# Substitutions in a minibinder against flagellin N-methylase

The target was flagellin N-methylase: MDSLLESMKTQPYFFDDGIRFECQRCGACCTGEPGVVYVNDREITEISDFMDISRQVFIERCLYRLKTSYAIREADDGRCIFFENGCAVYPVRPLQCRTFPFWFQNMRSLYAWKGVAVVCPGIGKGHLYSKEAILECIGASYPIYEILVKEVLGR

The starting minibinder was: RLTLKDIMFGLLLKIIEENKSAVLRSRPAEGRPGFYEVEVELDGVIYSMVVDEDDLRLLKDLYDRVRQ

This is the structural model for those sequences.
Amino acid sequence: MDSLLESMKTQPYFFDDGIRFECQRCGACCTGEPGVVYVNDREITEISDFMDISRQVFIERCLYRLKTSYAIREADDGRCIFFENGCAVYPVRPLQCRTFPFWFQNMRSLYAWKGVAVVCPGIGKGHLYSKEAILECIGASYPIYEILVKEVLGR
Amino acid sequence: RLTLKDIMFGLLLKIIEENKSAVLRSRPAEGRPGFYEVEVELDGVIYSMVVDEDDLRLLKDLYDRVRQ
Repeated sequence: MDSLLESMKTQPYFFDDGIRFECQRCGACCTGEPGVVYVNDREITEISDFMDISRQVFIERCLYRLKTSYAIREADDGRCIFFENGCAVYPVRPLQCRTFPFWFQNMRSLYAWKGVAVVCPGIGKGHLYSKEAILECIGASYPIYEILVKEVLGR
Repeated sequence: RLTLKDIMFGLLLKIIEENKSAVLRSRPAEGRPGFYEVEVELDGVIYSMVVDEDDLRLLKDLYDRVRQ
């Protein structure tokens, strides 16, 4: 992690001058290509409380099991189950969703970024995130990326 | 959300960072300008994928930094 972030700090990147972003609540990040949204124990409590249901009911209805952790279920069409006309749990959305679009997997190359920028209408709008702010988001969300790599690959 | 391509790249990073004995190799991808075939070898097992120039640069820089 520290070596990775240091490399990104010292190398030129497409985001060196910052990126504007403001979530438009369009659901583009909640739909499309199948993926994984991780939730930790604290987030399970927060979301279930927000929904006014027990943790057990929330786990049974809304999550599926990875090896040692949980991920949010998808509808048959690949859509996050919480997205219908906006995210039903937006105020308590998981850290992974809160740090979008500034994930390592999006920021690691211009090619990866272009795929996200084409589908997310919030990119280019609103608040200017500096390189430093973007790296903070990457650092905050990178442990989730590591967990998911481990959970899917079985290590 | 996390895709299979993201997972494979993450595995390469993990192997490089955690295993100083791992060997990183690359060559231009046949028929794909600006893309590279990357191999990371650890204990006789070869992990490979096709990456773009930015990803290759990141992998090489990480490889060099953790071996300082």

Every structure and every effect on binding described here was predicted by computation rather than measured.

## Trial 1: I7F

Predicted affinity following I7F was maintained relative to the starting design, which remained the baseline. In the binder's first helix, Ile7 lay against target Val152 and Leu153. Phenylalanine also reached target Leu148 and Val149, but covering more of this hydrophobic patch brought no evident benefit.

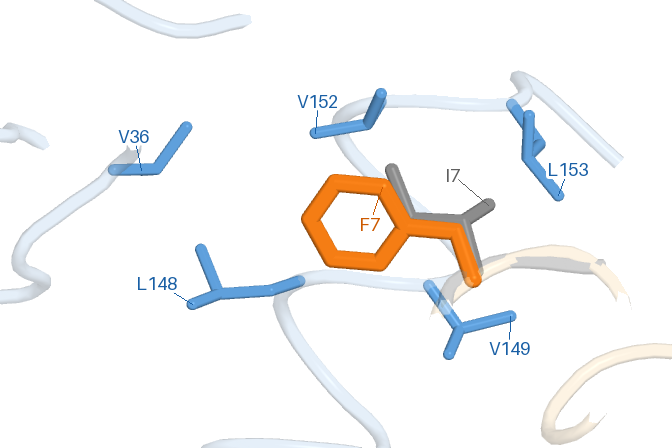
I7F, with the old side chain gray, the new one orange, and target residues including Leu148, Val149, Val152 and Leu153 blue. In every panel, a dashed line is a polar contact in that particular model; only those that persist from model to model count as bonds in the text.

## Trial 2: K14E

Predicted binding with K14E improved greatly, and this variant became the baseline. Lys14, in the first helix, had only grazed target Lys150, whereas glutamate formed a salt bridge with target Arg155. Placing a negative charge beside these basic residues probably explained the gain, which came even though binder Arg1 lost its salt bridge to target Glu74.

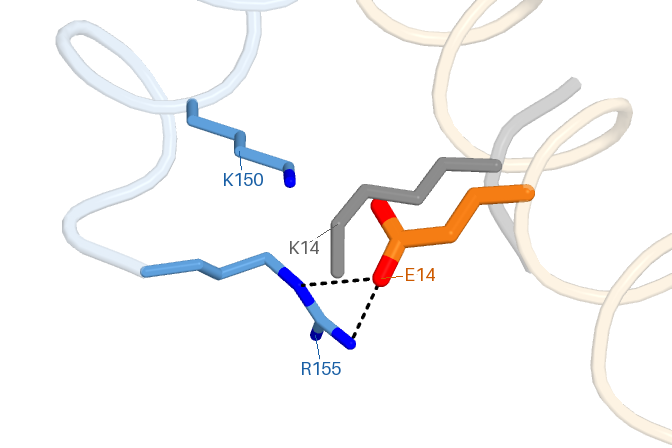
K14E beside target Lys150 and Arg155.

## Trial 3: L2Y, D6W, D55H

The L2Y, D6W, D55H variant was predicted to bind far worse than the baseline and was dropped. Binder Asp6 and Asp55 had both paired with target Arg108, while Leu2 rested on target Gln105, Tyr145 and Leu148. The binder now adopted a different pose, with Trp6 against target Ala28, Cys29 and Val119, and His55 against Gly115 and Val118. Removing the carboxylates around Arg108 may have released an anchor.

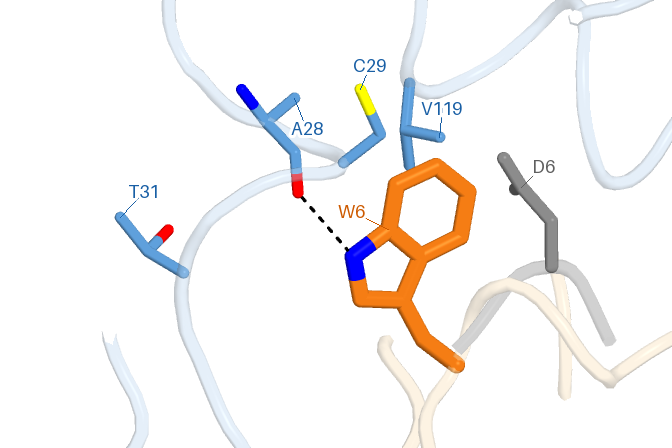
D6W near target Ala28, Cys29 and Val119, with the old binder laid onto the new pose.

## Trial 4: D6I, R65Q

Computed affinity decreased following D6I and R65Q, so the baseline stood. Binder Ile6 kept the backbone hydrogen bond to target Tyr145 but could not pair with Arg108. In the second helix, Gln65 bonded to target Ser3, giving up arginine's contacts with Glu6, Ser7 and Thr10. Either loss could have mattered, as could the lost packing of binder Leu2.

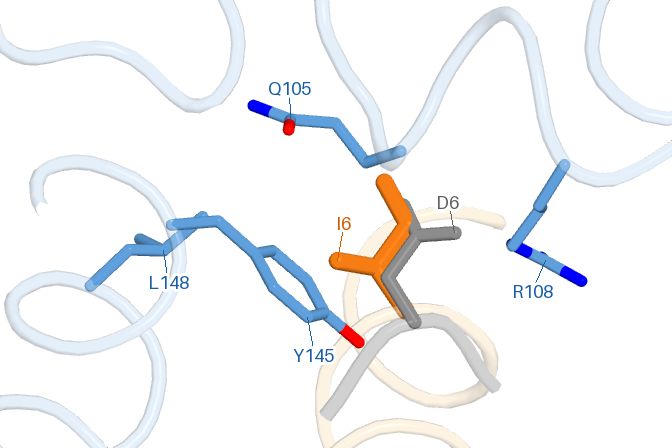
D6I among target Gln105, Arg108 and Tyr145.

## Trial 5: R1W, D61Y, L62N

Modelled binding with R1W, D61Y and L62N worsened, and none was kept. The binder's terminal Trp1 found new packing on target Cys29, Gly32 and Val119. However, Tyr61 lost aspartate's hydrogen bond to target Ser7, and Asn62, though bonded to target Ser3, put a polar amide against Leu4. These second-helix changes may have outweighed the added packing.

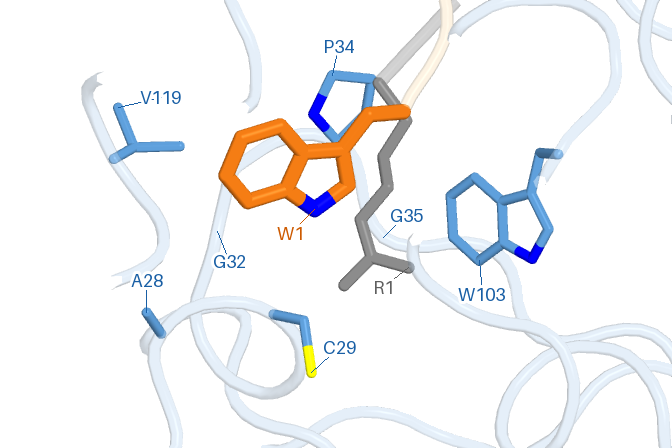
R1W near target Cys29, Gly32 and Val119.

## Trial 6: L13V, D52Q, R57Q

The L13V, D52Q, R57Q variant was expected to bind worse and was set aside. The shorter Val13 touched target Leu4 instead of Phe104. Gln52, on a binder strand, lost the hydrogen bond to target Ser109 and leaned on Tyr111, while Gln57 let go of target Gln11 and Pro12. Binder Glu14 also lost its salt bridge, leaving several plausible causes.

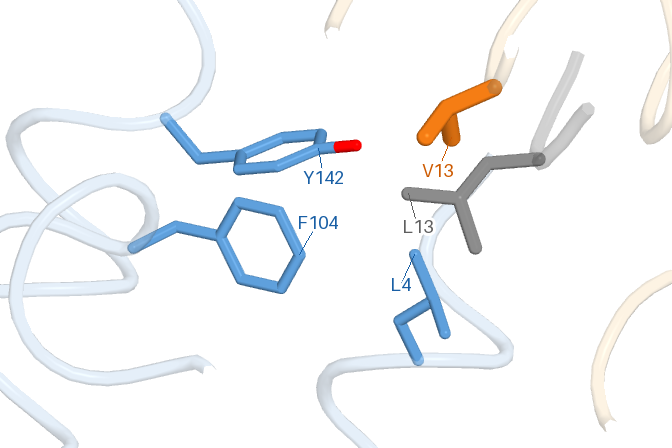
L13V with target Leu4, Phe104 and Tyr142.

## Trial 7: L58A

Predicted affinity following L58A fell sharply, and the baseline was retained. Leu58, in the binder's second helix, had nestled against target Leu4 and Phe104. With alanine, the binder could not be placed reliably. This lone substitution suggested that a methyl group was too small to fill an important hydrophobic site.

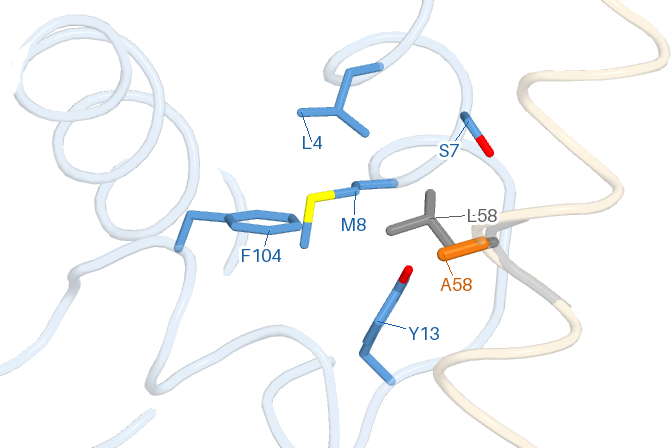
L58A laid onto the earlier pose, near target Leu4, Met8 and Phe104.

## Trial 8: R1S, D55E

Computed binding with R1S and D55E improved, and both entered the baseline. Ser1, like arginine before it, only brushed the target loop around Pro34. Binder Glu55 preserved the salt bridge to target Arg108 and added packing against Arg108 and Ser109. Its extra methylene may have improved the fit, although the two substitutions were not tested separately.

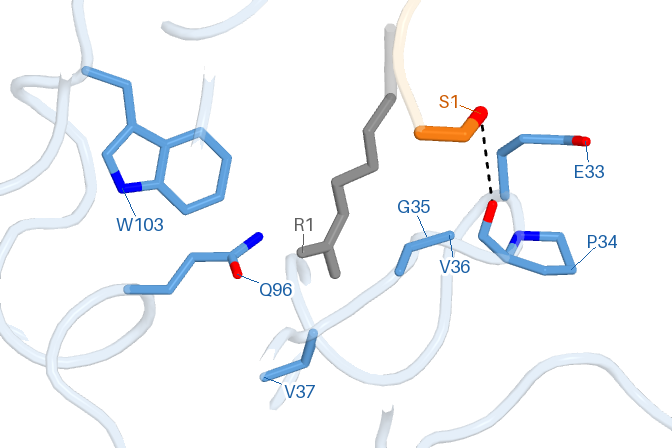
R1S beside target Glu33, Pro34 and Gly35.

## Trial 9: L4M, E17M, L62V

The L4M, E17M, L62V variant was predicted to bind better and became the baseline. Binder position 4 made no lasting contact either way. Met17 gave up a hydrogen bond to the backbone of target Met1 but removed a negative charge near target Glu146. Val62 still touched target Leu4, now joined by binder Leu13. Relief of repulsion was a plausible contributor, though not an isolated one.

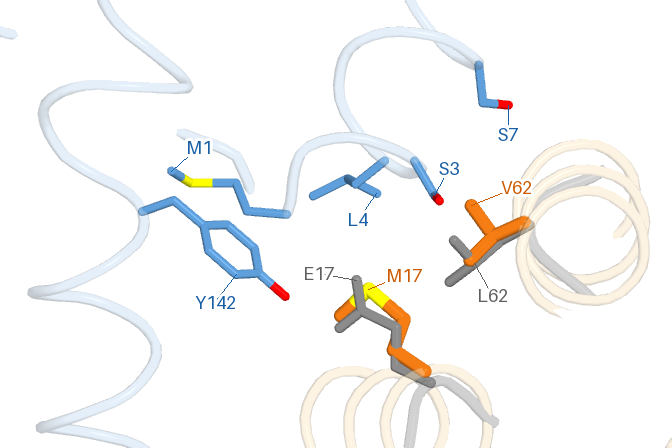
L62V and E17M with target Met1, Ser3, Leu4 and Tyr142.

## Trial 10: L2R, L11I

Modelled affinity was maintained following L2R and L11I, leaving the baseline unchanged. Binder Arg2 left target Tyr145, Leu148 and Val149 to form hydrogen bonds with Gln105, Asn106 and Ala112, close to the like-charged Arg108. Binder Ile11 kept target Leu153 but lost Arg155. The new polar contacts may have offset the lost packing.

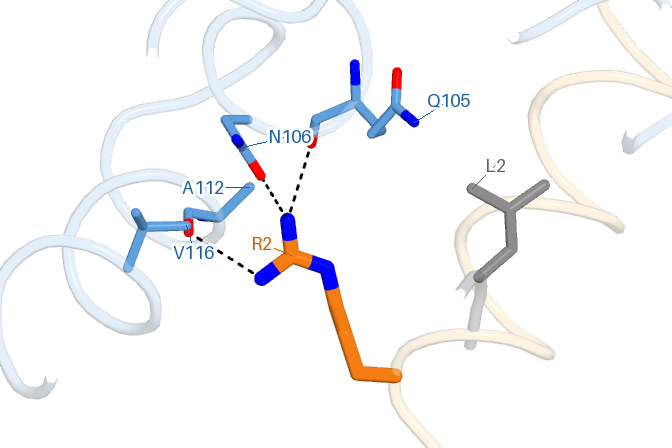
L2R near target Gln105, Asn106 and Ala112, with the old binder laid onto the new pose.

## Trial 11: E55W, L58V, V66Q

Predicted binding with E55W, L58V and V66Q worsened greatly, and the variant was discarded. No dependable binding arrangement emerged. Trp55 removed a charge partner of target Arg108, and Val58 shortened the side chain that had met target Leu4 and Phe104. Both seemed likelier causes than replacing Val66, which had scarcely reached target Ser3.

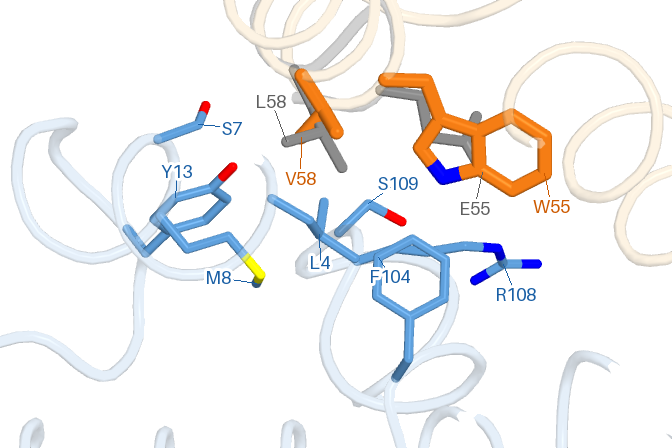
L58V and E55W with target Leu4, Phe104, Arg108 and Ser109.

## Trial 12: E14W, D61K, R65Y

The E14W, D61K, R65Y variant was computed to bind far worse, so the baseline stayed. Trp14 lay against target Glu146, Lys150 and Arg155 but forfeited the salt bridge. Binder Lys61 and Tyr65 lost the hydrogen bonds to target Ser7 and Thr10, respectively. All still touched the target, suggesting that packing could not replace these polar interactions.

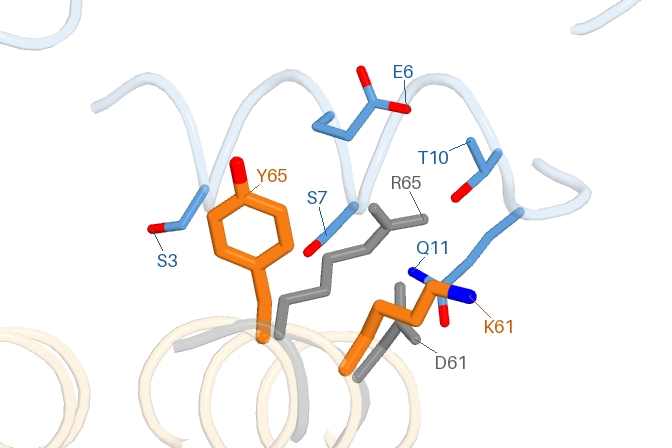
D61K and R65Y along target Glu6, Ser7, Thr10 and Gln11.

## Trial 13: L2V

Expected affinity following L2V stayed level with the baseline, and leucine was retained. The smaller valine kept target Leu148 but no longer reached Gln105, Tyr145 or Val149. Binder Ile7 picked up the Val149 contact, perhaps compensating for the trimmed loop residue.

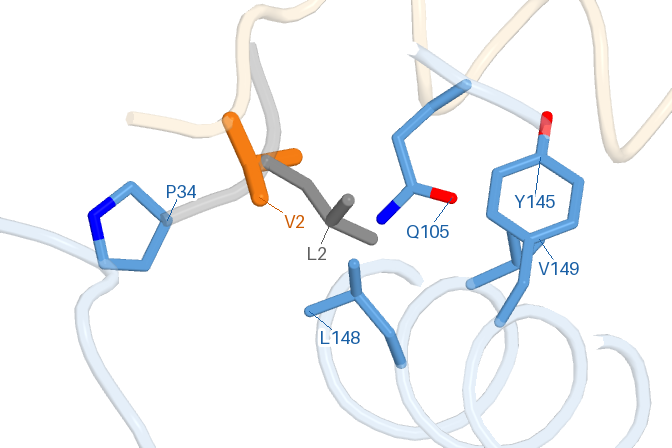
L2V near target Gln105, Tyr145, Leu148 and Val149.

## Trial 14: D6R, R57L, L58A

Modelled binding with D6R, R57L and L58A worsened severely, and none was carried forward. The binder's position became uncertain. Arg6 reversed a charge that had complemented target Arg108, and the Leu57 side chain could not donate a hydrogen bond to target Pro12. Since L58A alone had been similarly damaging, the cost of the other substitutions remained unknown.

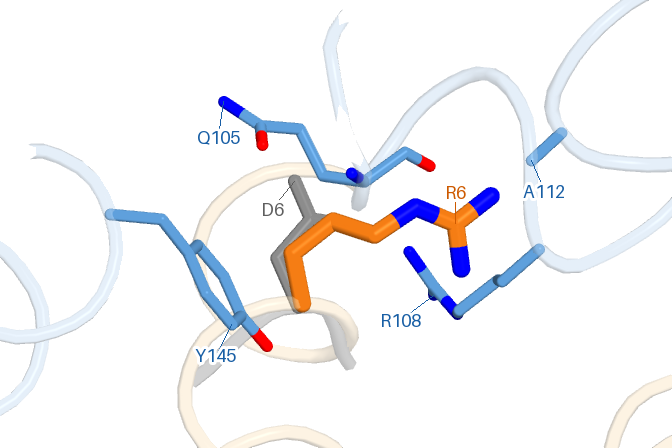
D6R laid onto the earlier pose, near target Gln105, Arg108 and Tyr145.

## Trial 15: K5Y, L11M, L58Y

The K5Y, L11M, L58Y variant was predicted to bind much worse and was not adopted. Tyr5 settled against target Arg108, while Met11 kept target Leu153 but lost Arg155. Binder Tyr58 retained leucine's partners, added target Ser7 and Met8, and bonded to the Leu4 backbone. These contacts did not explain so large a decline, though a bulky, partly polar ring may have suited the site poorly.

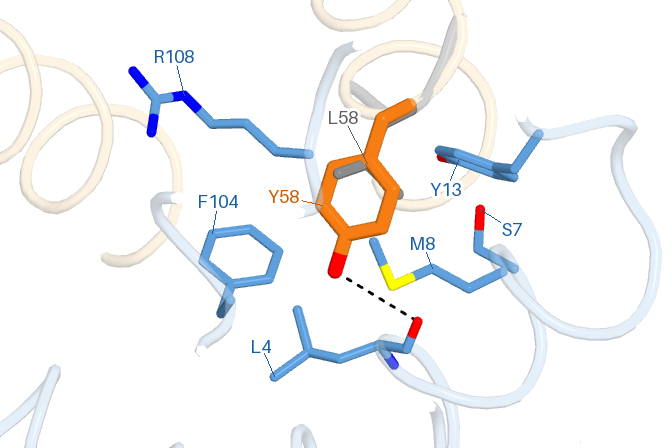
L58Y among target Leu4, Ser7, Met8 and Phe104.

## Trial 16: M4E

Computed affinity following M4E was about equal to that of the baseline, which kept methionine. Neither side chain at this first-helix position engaged the target consistently, which probably explained why the added charge mattered little.

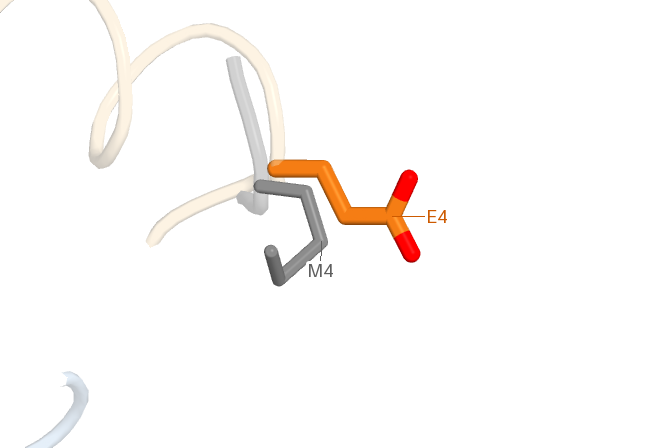
M4E, with no target residue close enough to be drawn.

## Trial 17: G10V, D61S

Predicted binding with G10V and D61S worsened, and the pair was dropped. Binder Gly10 had made a backbone hydrogen bond to target Tyr145. Valine instead pressed against target Phe104, Tyr145 and Val149, while binder Asp6 lost its own bond to Tyr145 and binder Glu14 lost its salt bridge. Ser61 still bonded to target Ser7, so crowding at position 10 seemed the likelier cause.

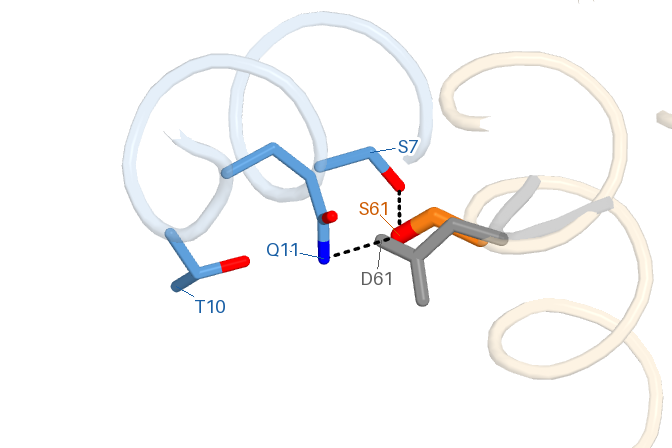
D61S beside target Ser7, Thr10 and Gln11.

## Trial 18: S1G, I7V, D61S

The S1G, I7V, D61S variant was expected to bind about as well as the baseline and did not replace it. Gly1 lost a hydrogen bond to target Pro34, but Val7 still covered target Val152 and Leu153, and Ser61 kept the bond to target Ser7. Tolerance of D61S here pointed further toward G10V as the liability in trial 17.

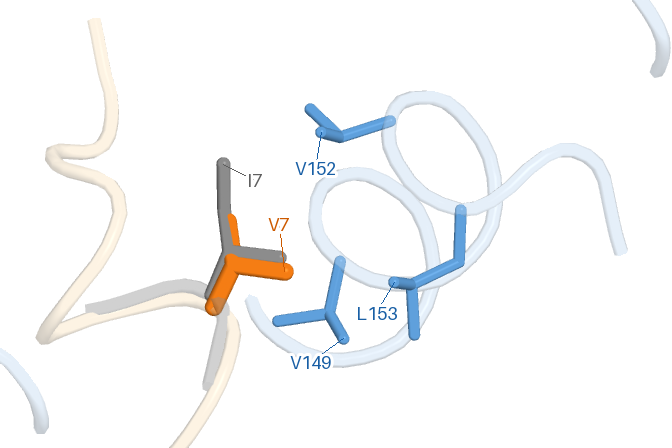
I7V against target Val149, Val152 and Leu153.

## The overall best design

The trial 9 variant, carrying R1S, L4M, K14E, E17M, D55E and L62V, finished as the best design and was predicted to bind far better than the start.

Its sequence was: SLTMKDIMFGLLLEIIMENKSAVLRSRPAEGRPGFYEVEVELDGVIYSMVVDEDELRLLKDVYDRVRQ

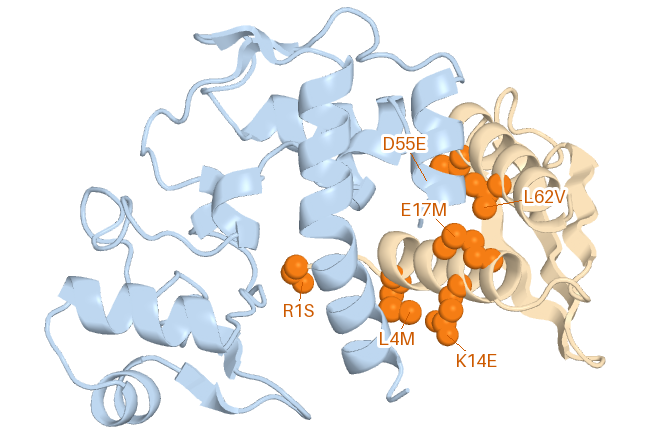
The final complex, with the target pale blue, the binder pale orange, and side chains that differ from the start as orange spheres.

## What this target wants from a binder

The predictions favored acidic side chains facing the target's arginines: binder Glu14 for Arg155, and binder Asp6 and Glu55 for Arg108. They also favored leucine at position 58, sharing target Leu4 and Phe104 with binder Leu13. The evidence was clearest for Glu14 and Leu58, whose positions were each changed alone.

Grouped substitutions suggested a preference for glycine at binder position 10, an uncharged residue at 17 and a nonpolar one at 62. They also supported hydrogen-bonding side chains at 57, 61 and 65, directed at target Pro12, Ser7 and Thr10. Binder positions 2 and 4 tolerated varied chemistry, and position 7 accepted hydrophobic residues of several sizes.

The predictions argued against shrinking or enlarging binder Leu58, crowding Gly10, or trading salt bridges and hydrogen bonds for bulky aromatic packing.